Biochemist: The target is a carrier domain-containing protein from Campylobacter sputorum, or possibly one domain of it, and the binder is an 81-residue minibinder.

Target sequence: MDKKIADIVINCLDETVQNYTDLTLKADENTIIFGENGALDSLALVALISEIESEISNKFNKDIILASEKAMSMKNSPFLNVKSLSKFIYEEMNESNGN

Starting binder: SIYESLAFALRLLKESVGPEDPEGQRALEILDDLVENPGEDIEVYLEEVEELDDSNPYVRVVKKVIRRAAAQQEREERRNQ

Co-folded model of the target and the binder:
Amino acid sequence: MDKKIADIVINCLDETVQNYTDLTLKADENTIIFGENGALDSLALVALISEIESEISNKFNKDIILASEKAMSMKNSPFLNVKSLSKFIYEEMNESNGN
Amino acid sequence: SIYESLAFALRLLKESVGPEDPEGQRALEILDDLVENPGEDIEVYLEEVEELDDSNPYVRVVKKVIRRAAAQQEREERRNQ
């Protein structure tokens, strides 16, 4: 599960970088996504989040919401890097398991 | 909620779009109207944005988020029946 989630994030991030930036990079768990040294601006970040939500829905048949002011304002932002986003996704998926 | 997620996307895109991108701004106006009118059918707004030029990255992203919201709303409505 954890490795599958990280792979989804990495694949979506690589695609988003290719489609919305001029950067040449191959993402890994430490790749900084959003913020001062991040690969993505606001437009690309919105695209990434929507793509990840779609992939999670398709592969796990679960509707999670990552795009929120609550998530963006967390003390330790989930959008900082691949590792933090993957952890946040895992936690959101497990919160919905009660049904 | 769906609308909280759309409002978040709207805020970020508004911070990014420039004054010299009228097609991008029009896409954001459609998204803004959607967020301000939660009783309306989301598909109406999708049809409006589908008329815009796909070469514009804001148009593509707004289409993406509206399509996701429409799909999610439909699943929620079926769940609640």
């Amino acid at each position: 599960m954890d490795k599958k989630i990280a792979d989804i994030v990495i694949n979506c991030l690589d695609e988003t970088v290719q489609n919305y930036t001029d950067l040449t990079l191959k993402a890994d768990e430490n790749t900084i996504i959003f913020g001062e040294n991040g690969a993505l601006d606001s437009l690309a970040l919105v695209a990434l989040i929507s793509e990840i939500e779609s992939e999670i829905s398709n592969k796990f048949n679960k509707d999670i919401i990552l795009a929120s002011e609550k998530a963006m304002s967390m003390k330790n932002s989930p959008f900082l890097n691949v590792k933090s986003l993957s952890k946040f996704i895992y936690e959101e998926m497990n919160e919905s398991n009660g049904n | 909620s769906i609308y909280e997620s759309l409002a978040f996307a709207l805020r970020l895109l508004k911070e990014s779009v420039g004054p010299e991108d009228p097609e991008g701004q029009r896409a954001l106006e459609i998204l803004d109207d959607l967020v301000e009118n939660p009783g309306e059918d989301i598909e109406v707004y999708l049809e409006e944005v589908e008329e815009l030029d796909d070469s514009n990255p804001y148009v593509r992203v707004v289409k993406k988020v509206i399509r996701r919201a429409a799909a999610q709303q439909e699943r929620e409505e079926r769940r609640n029946q």

What is the site like?

Structural biologist: The target offers a hydrophobic patch of Tyr20, Leu43, Val46 and Ala47, an acidic stretch with Glu51, Glu53 and Asp63, and a loop around Ala67. The binder meets these with helices 1 and 4. All structures and binding effects here are computed, so experiments might show something different.

Biochemist: What does Leu13Phe + Val65Phe do to the binder?

Structural biologist: It brings a large predicted loss. Leu13 in helix 1 rests against the target's Leu43 and Val46, while Val65 in helix 4 grazes Val46 and Ser50. The variant cannot be placed reliably, so crowding by the rings is only a guess.

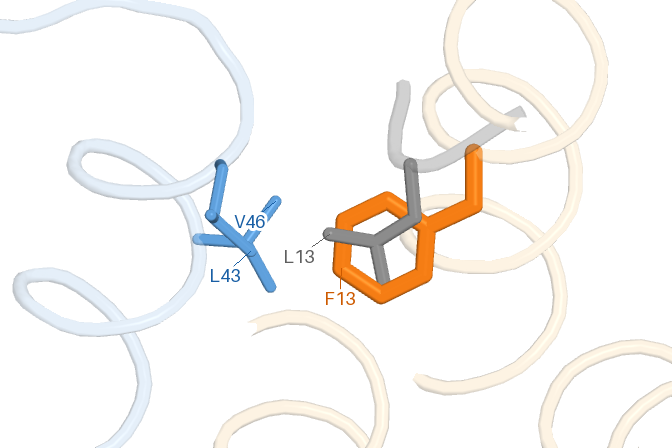
Leu13Phe beside target Leu43 and Val46, with the old side chain gray, the new one orange and target residues blue. Each close-up shows one of several predicted models, with close polar atoms joined by dashes; the text goes by what most predictions agree on, which may be fewer bonds.

Biochemist: And Phe8Tyr + Leu13Trp + Arg60Phe + Arg68Ile?

Structural biologist: That is far less likely to bind, by the model, and has no dependable placement. Isoleucine cannot make Arg68's salt bridges to target Glu53 and Asp63, and position 13 again gains bulk. Either might contribute. The starting binder remains the working design.

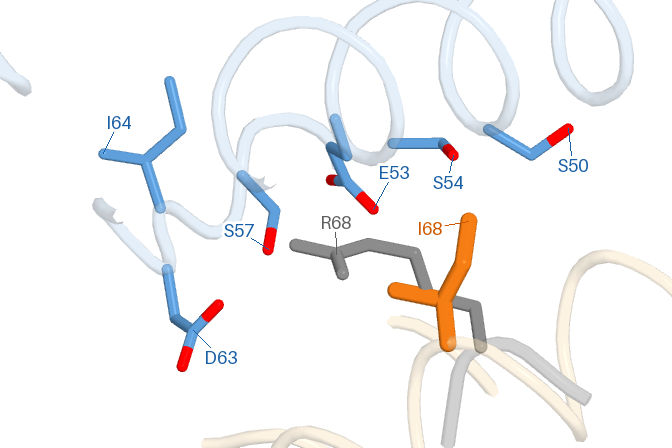
Arg68Ile with target Glu53, Ser54 and Asp63.

Biochemist: How about Phe8Ile + Ala9Lys?

Structural biologist: It comes out ahead in the prediction. Ile8 keeps the ring's contacts with target Ala67, Ser68, Glu69 and Met72. Ala9 touches only the target's Val46, whereas Lys9 also reaches Ala67, hydrogen bonds to Ser50 and forms a salt bridge with Glu53. Lysine plausibly suits this border, its carbon chain crossing hydrophobic surface to deliver a charge to an acid. Binder Arg75 also gains hydrogen bonds to target Asn61. Both swaps enter the working design.

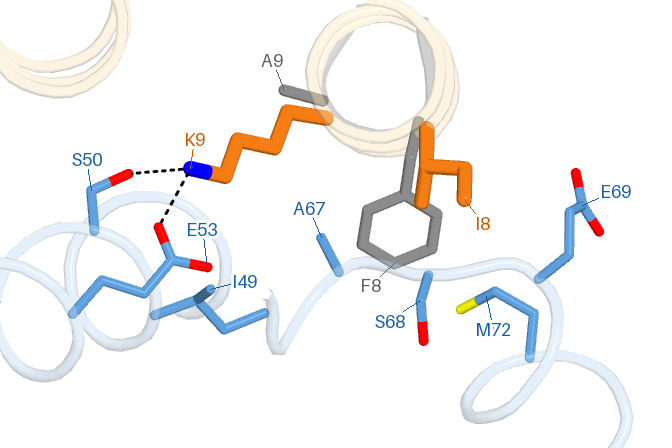
Phe8Ile + Ala9Lys with target Ser50, Glu53, Ala67 and Met72.

Biochemist: What happens with Glu15Leu + Val61Ile + Lys64Arg + Arg68Lys?

Structural biologist: The predicted effect is negative. Leu15 settles against target Ser42, but Ile61 loses target Val46, and positions 64 and 68 give up their salt bridges to Glu51 and Asp63. Keeping a charge need not preserve its pairing.

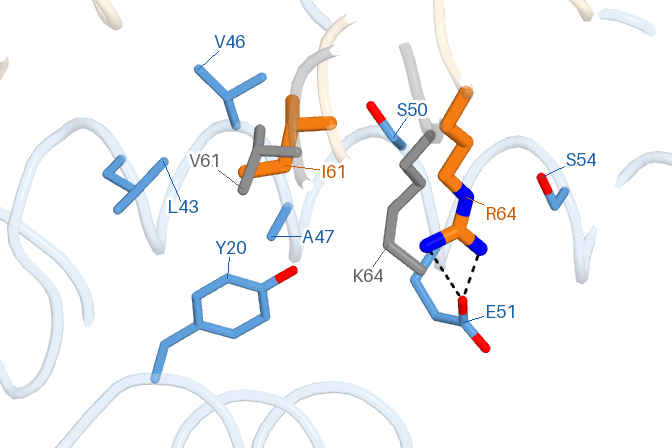
Val61Ile + Lys64Arg with target Tyr20, Val46, Ala47 and Glu51.

Biochemist: And Ser5Ile + Ile8Leu + Arg60Trp + Arg75Ser?

Structural biologist: That variant falls far behind in the prediction. Ile5 cannot make serine's hydrogen bond to the target's Ala67 backbone, Leu8 loses target Ala67 and Met72, and Ser75 hydrogen bonds to target Asp63 without the salt bridge. Trp60's new contacts with target Thr16, Asn19 and Ala47 apparently cannot compensate.

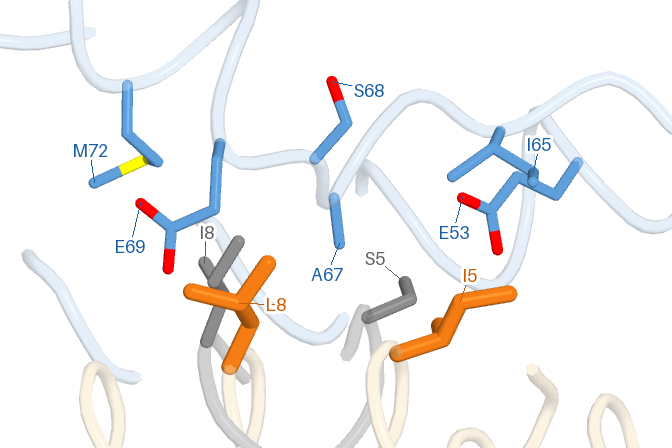
Ser5Ile + Ile8Leu with target Ile65, Ala67 and Met72.

Biochemist: What about Glu15Asp + Val61Pro?

Structural biologist: It is predicted to destabilize the complex greatly. Pro61 retains the target's Tyr20 and Leu43 but loses Val46 and Ala47. Lacking a backbone amide hydrogen, proline may also distort helix 4. Asp15 loses only a faint touch on target Ser42.

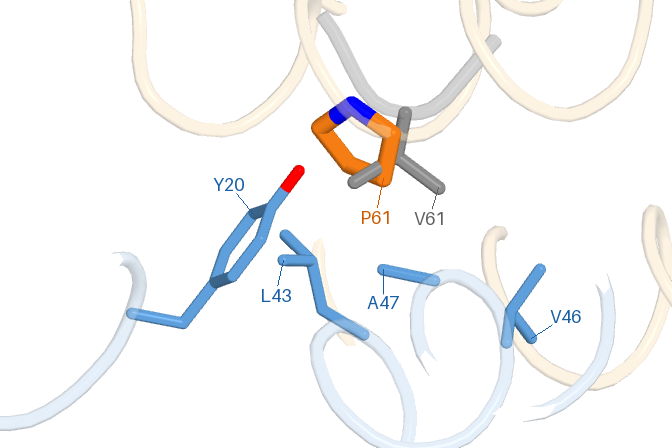
Val61Pro with target Tyr20, Leu43, Val46 and Ala47.

Biochemist: How does Arg11Lys + Ser16Glu + Lys64Leu + Arg79Lys fare?

Structural biologist: It gives a predicted gain, and all four swaps join the working design. Leu64 lies against target Ala47 and Glu51 without lysine's salt bridge. Glu16, in a binder loop, trades serine's hydrogen bond to the target's Leu43 backbone for one to Ser42's, and sits against Asp41 despite their like charges. Lys11 loses a salt bridge to target Glu69, and position 79 has no steady contact either way. These contacts don't readily explain the gain.

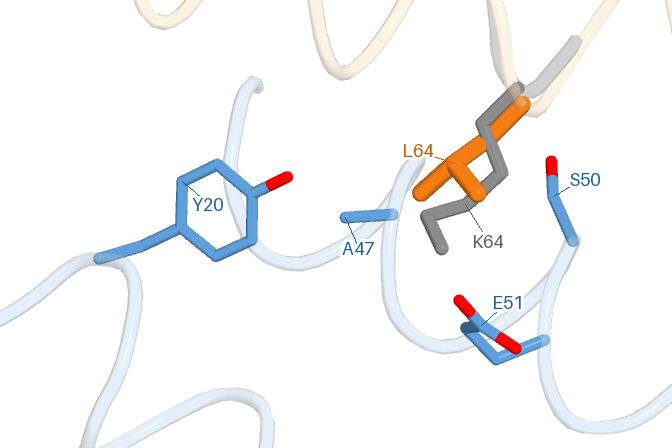
Lys64Leu with target Ala47, Ser50 and Glu51.

Biochemist: What of Lys9Ala + Leu13Phe + Arg68Lys + Arg75His?

Structural biologist: The predicted effect is strongly negative. Ala9 cannot reach target Ser50 or Glu53, Lys68 keeps the bridge to target Glu53 but loses Asp63 and the Ile64 backbone, and His75 only brushes Asp63. Phe13 retains leucine's contacts, so the thinned charge network seems the likelier cause.

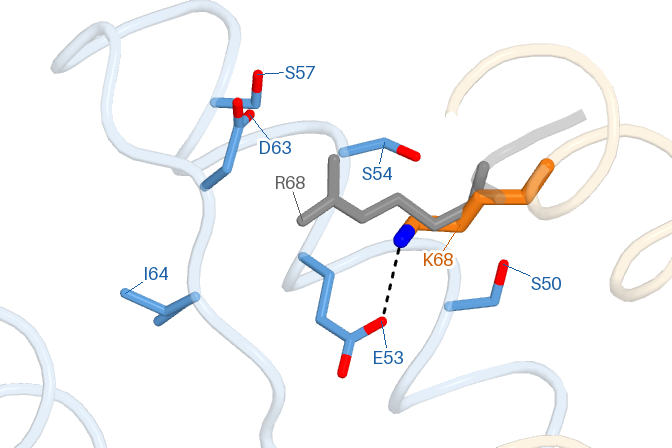
Arg68Lys with target Glu53, Asp63 and Ile64.

Biochemist: And Lys9Tyr + Pro57Met + Tyr58Met + Val61Met?

Structural biologist: By the model, it is much less likely to bind. Tyr9 hydrogen bonds to target Glu53 but forfeits the salt bridge and the Ser50 bond. The methionines keep their predecessors' partners on the hydrophobic patch, yet binder Leu64 comes away from target Ala47 and Glu51, suggesting a poorer fit for helix 4.

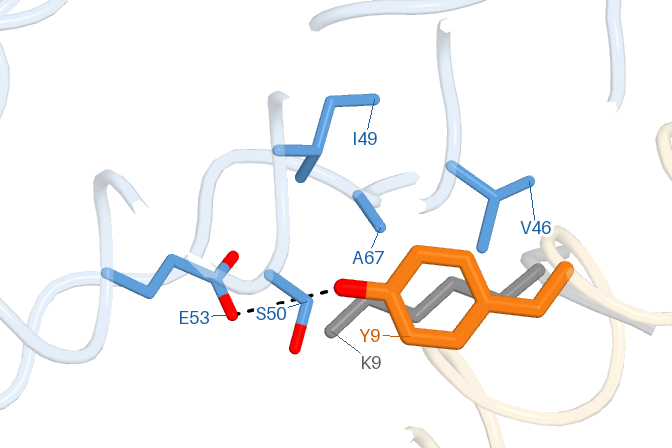
Lys9Tyr with target Val46, Ile49, Ser50 and Glu53.

Biochemist: What does Lys9Gln + Lys11Glu do?

Structural biologist: It comes out behind in the prediction. Gln9 still touches target Val46 and Ala67 but loses Ser50 and Glu53, which points to the value of lysine's charged tip. Glu11 has no steady contact, though more negative charge near an acidic target could also hurt.

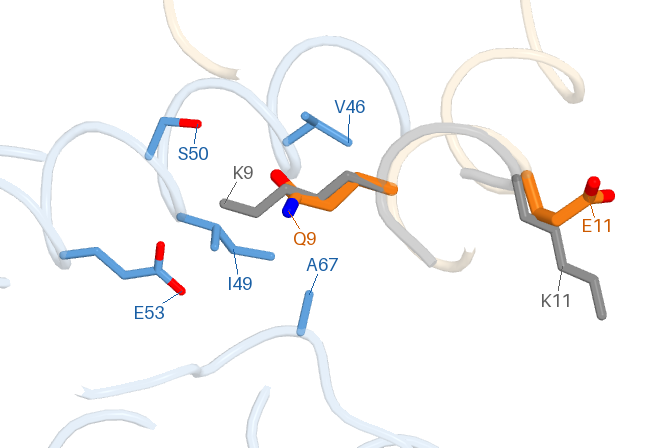
Lys9Gln + Lys11Glu with target Val46, Ser50, Glu53 and Ala67.

Biochemist: And Pro57Leu + Val65Thr?

Structural biologist: That is a predicted loss, which the contacts leave unexplained. Leu57 meets target Tyr20 and Leu43 as proline does, and Thr65, like valine, only skims target Val46 and Ser50.

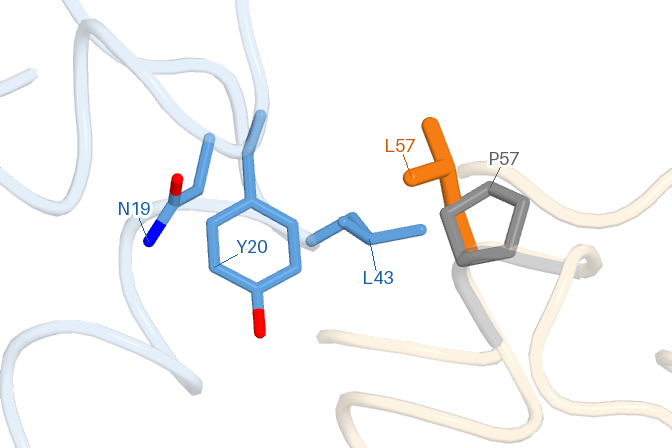
Pro57Leu with target Asn19, Tyr20 and Leu43.

Biochemist: How about Ile8Phe + Leu12Ala + Glu15Val + Glu16Met?

Structural biologist: The predicted loss is large. Phe8 loses target Ser68 and Glu69, and Ala12 scarcely reaches target Val46, which leucine covers. Both replaced glutamates hydrogen bond to target Ser42, and those bonds vanish too. Met16 adds contact with target Leu43, seemingly too little in return.

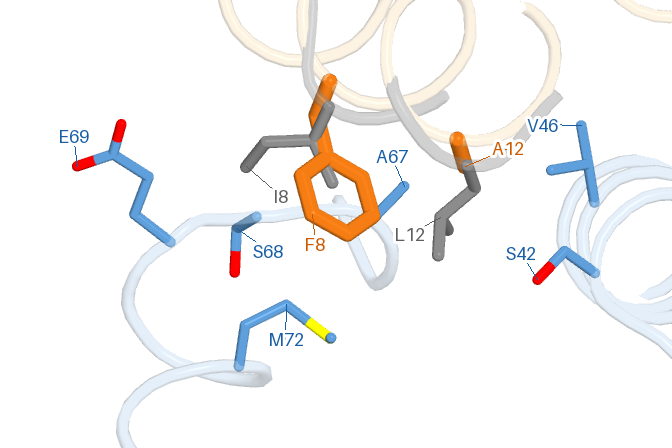
Ile8Phe + Leu12Ala with target Ser42, Val46, Ala67 and Met72.

Biochemist: What about Lys9Glu + Leu13His + Arg60Gln + Arg68Tyr?

Structural biologist: It lands far behind in the prediction, with no trustworthy arrangement to read contacts from. Repulsion is plausible, since the binder's positive partners for target Glu53 disappear and one becomes an acid.

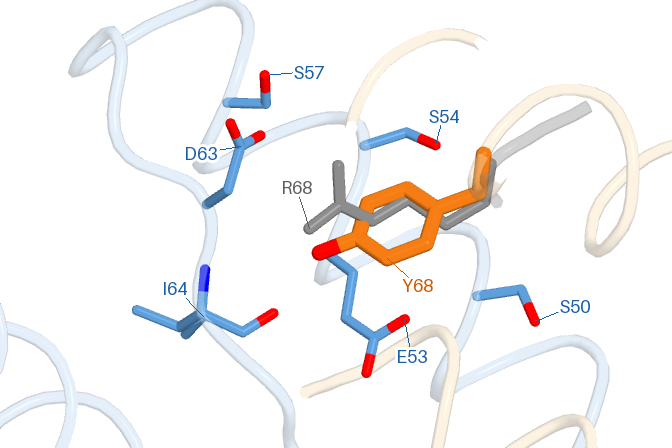
Arg68Tyr, laid onto the earlier design's pose, with target Glu53, Asp63 and Ile64.

Biochemist: And Leu12Val + Leu64Gln + Arg68Leu + Arg75Phe?

Structural biologist: This variant is predicted to destabilize the complex severely. Val12 keeps target Val46, and Gln64 hydrogen bonds to the target's Ala47 backbone. Leu68 and Phe75 still touch target Glu53 and Asp63 respectively, but without salt bridges. Covering acids with nonpolar groups is probably costly.

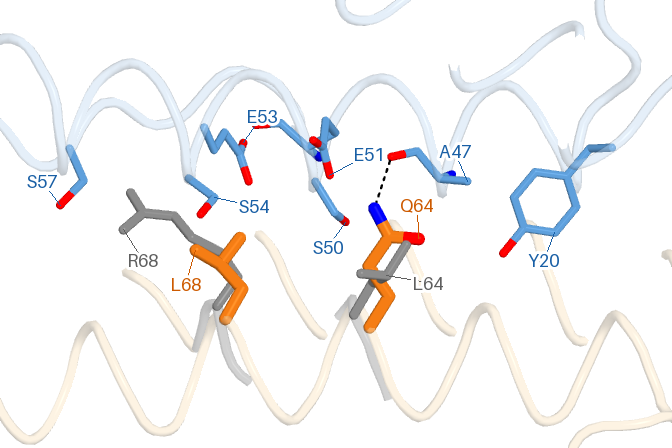
Leu64Gln + Arg68Leu with target Ala47, Ser50, Glu53 and Ser54.

Biochemist: What happens with Leu12Gly + Leu64Arg?

Structural biologist: Binding becomes far less likely, by the model. Arg64 gains a salt bridge to target Glu51 and a bond to the Ala47 backbone, but Gly12 loses target Val46. Glycine may leave a gap and loosen helix 1, though neither swap is tested alone.

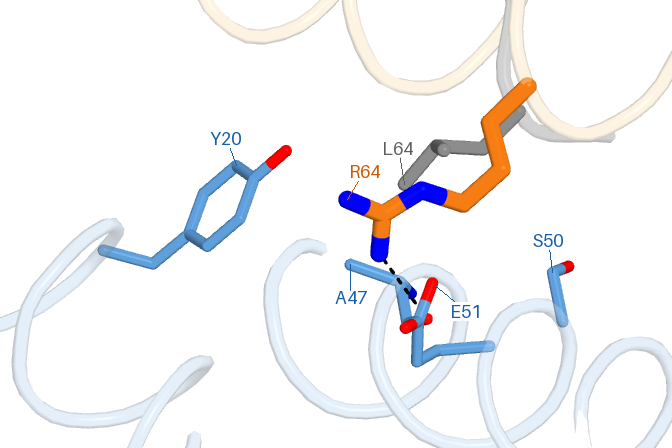
Leu64Arg with target Ala47, Ser50 and Glu51.

Biochemist: How does Glu47Asp + Arg75Asn fare?

Structural biologist: It comes out about level in the prediction, so the working design stays. Binder position 47, in helix 3, has no steady target contact either way. Asn75 loses target Asn61 and replaces the Asp63 salt bridge with a hydrogen bond, so a charge here appears dispensable.

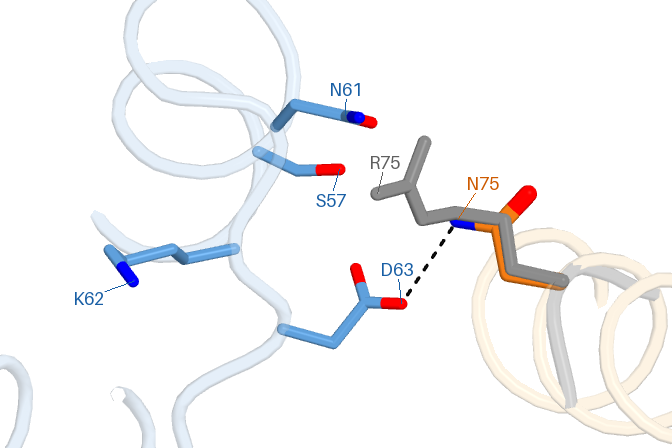
Arg75Asn with target Asn61 and Asp63.

Biochemist: And Leu64Phe + Arg68Ser?

Structural biologist: Their predicted effect is negative. Phe64 shifts from target Ala47 to Ser50 while keeping Glu51. Ser68 loses arginine's links to target Glu53, Asp63 and Ile64, presumably being too short and uncharged, and binder Arg75 moves from target Asn61 to Ser57.

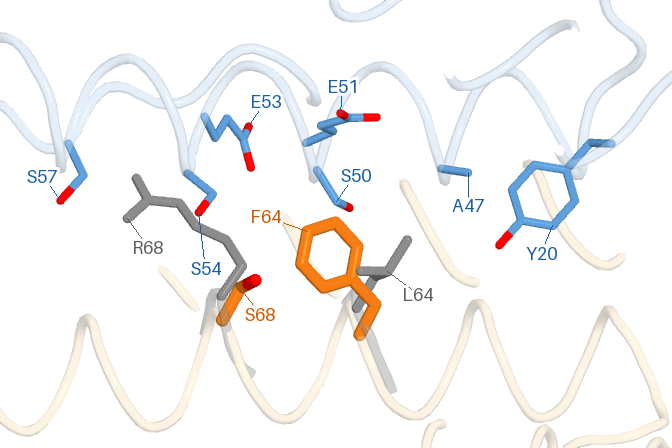
Leu64Phe + Arg68Ser with target Ala47, Ser50, Glu51 and Glu53.

Biochemist: Which design is best overall?

Structural biologist: The one carrying Phe8Ile + Ala9Lys + Arg11Lys + Ser16Glu + Lys64Leu + Arg79Lys. By the model, it is more likely to bind than the starting binder, and its interface is predicted with confidence.

Its sequence: SIYESLAIKLKLLKEEVGPEDPEGQRALEILDDLVENPGEDIEVYLEEVEELDDSNPYVRVVKLVIRRAAAQQEREERKNQ

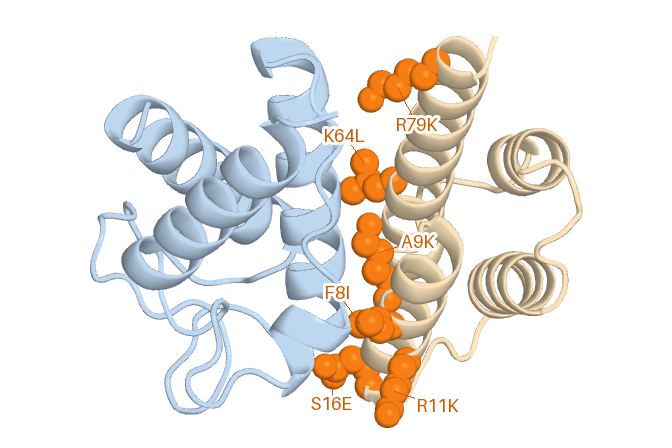
The final complex, with the target pale blue, the binder pale orange and side chains that differ from the start as orange spheres.

Biochemist: So what does this target want from a binder?

Structural biologist: The predictions favor a close hydrophobic fit beside long, positive side chains. Binder Leu12, Leu13, Pro57, Tyr58, Val61 and Leu64 cover the target's Tyr20, Leu43, Val46 and Ala47. Binder Lys9 and Arg68 pair with target Glu53, and Arg68 also reaches Asp63, where either arginine or asparagine at binder position 75 seems to serve. At the edges, binder Ser5 and Ile8 supply a hydrogen bond and nonpolar contact around target Ala67, while binder Glu15 and Glu16 hydrogen bond to target Ser42.

Because the swaps come in groups, lessons about single positions are inferences. Still, the predictions disfavor variants that shrink the binder's Leu12, put a ring at 13, replace Pro57 or Val61, remove the positive charge at 9, or exchange Arg68, even for lysine.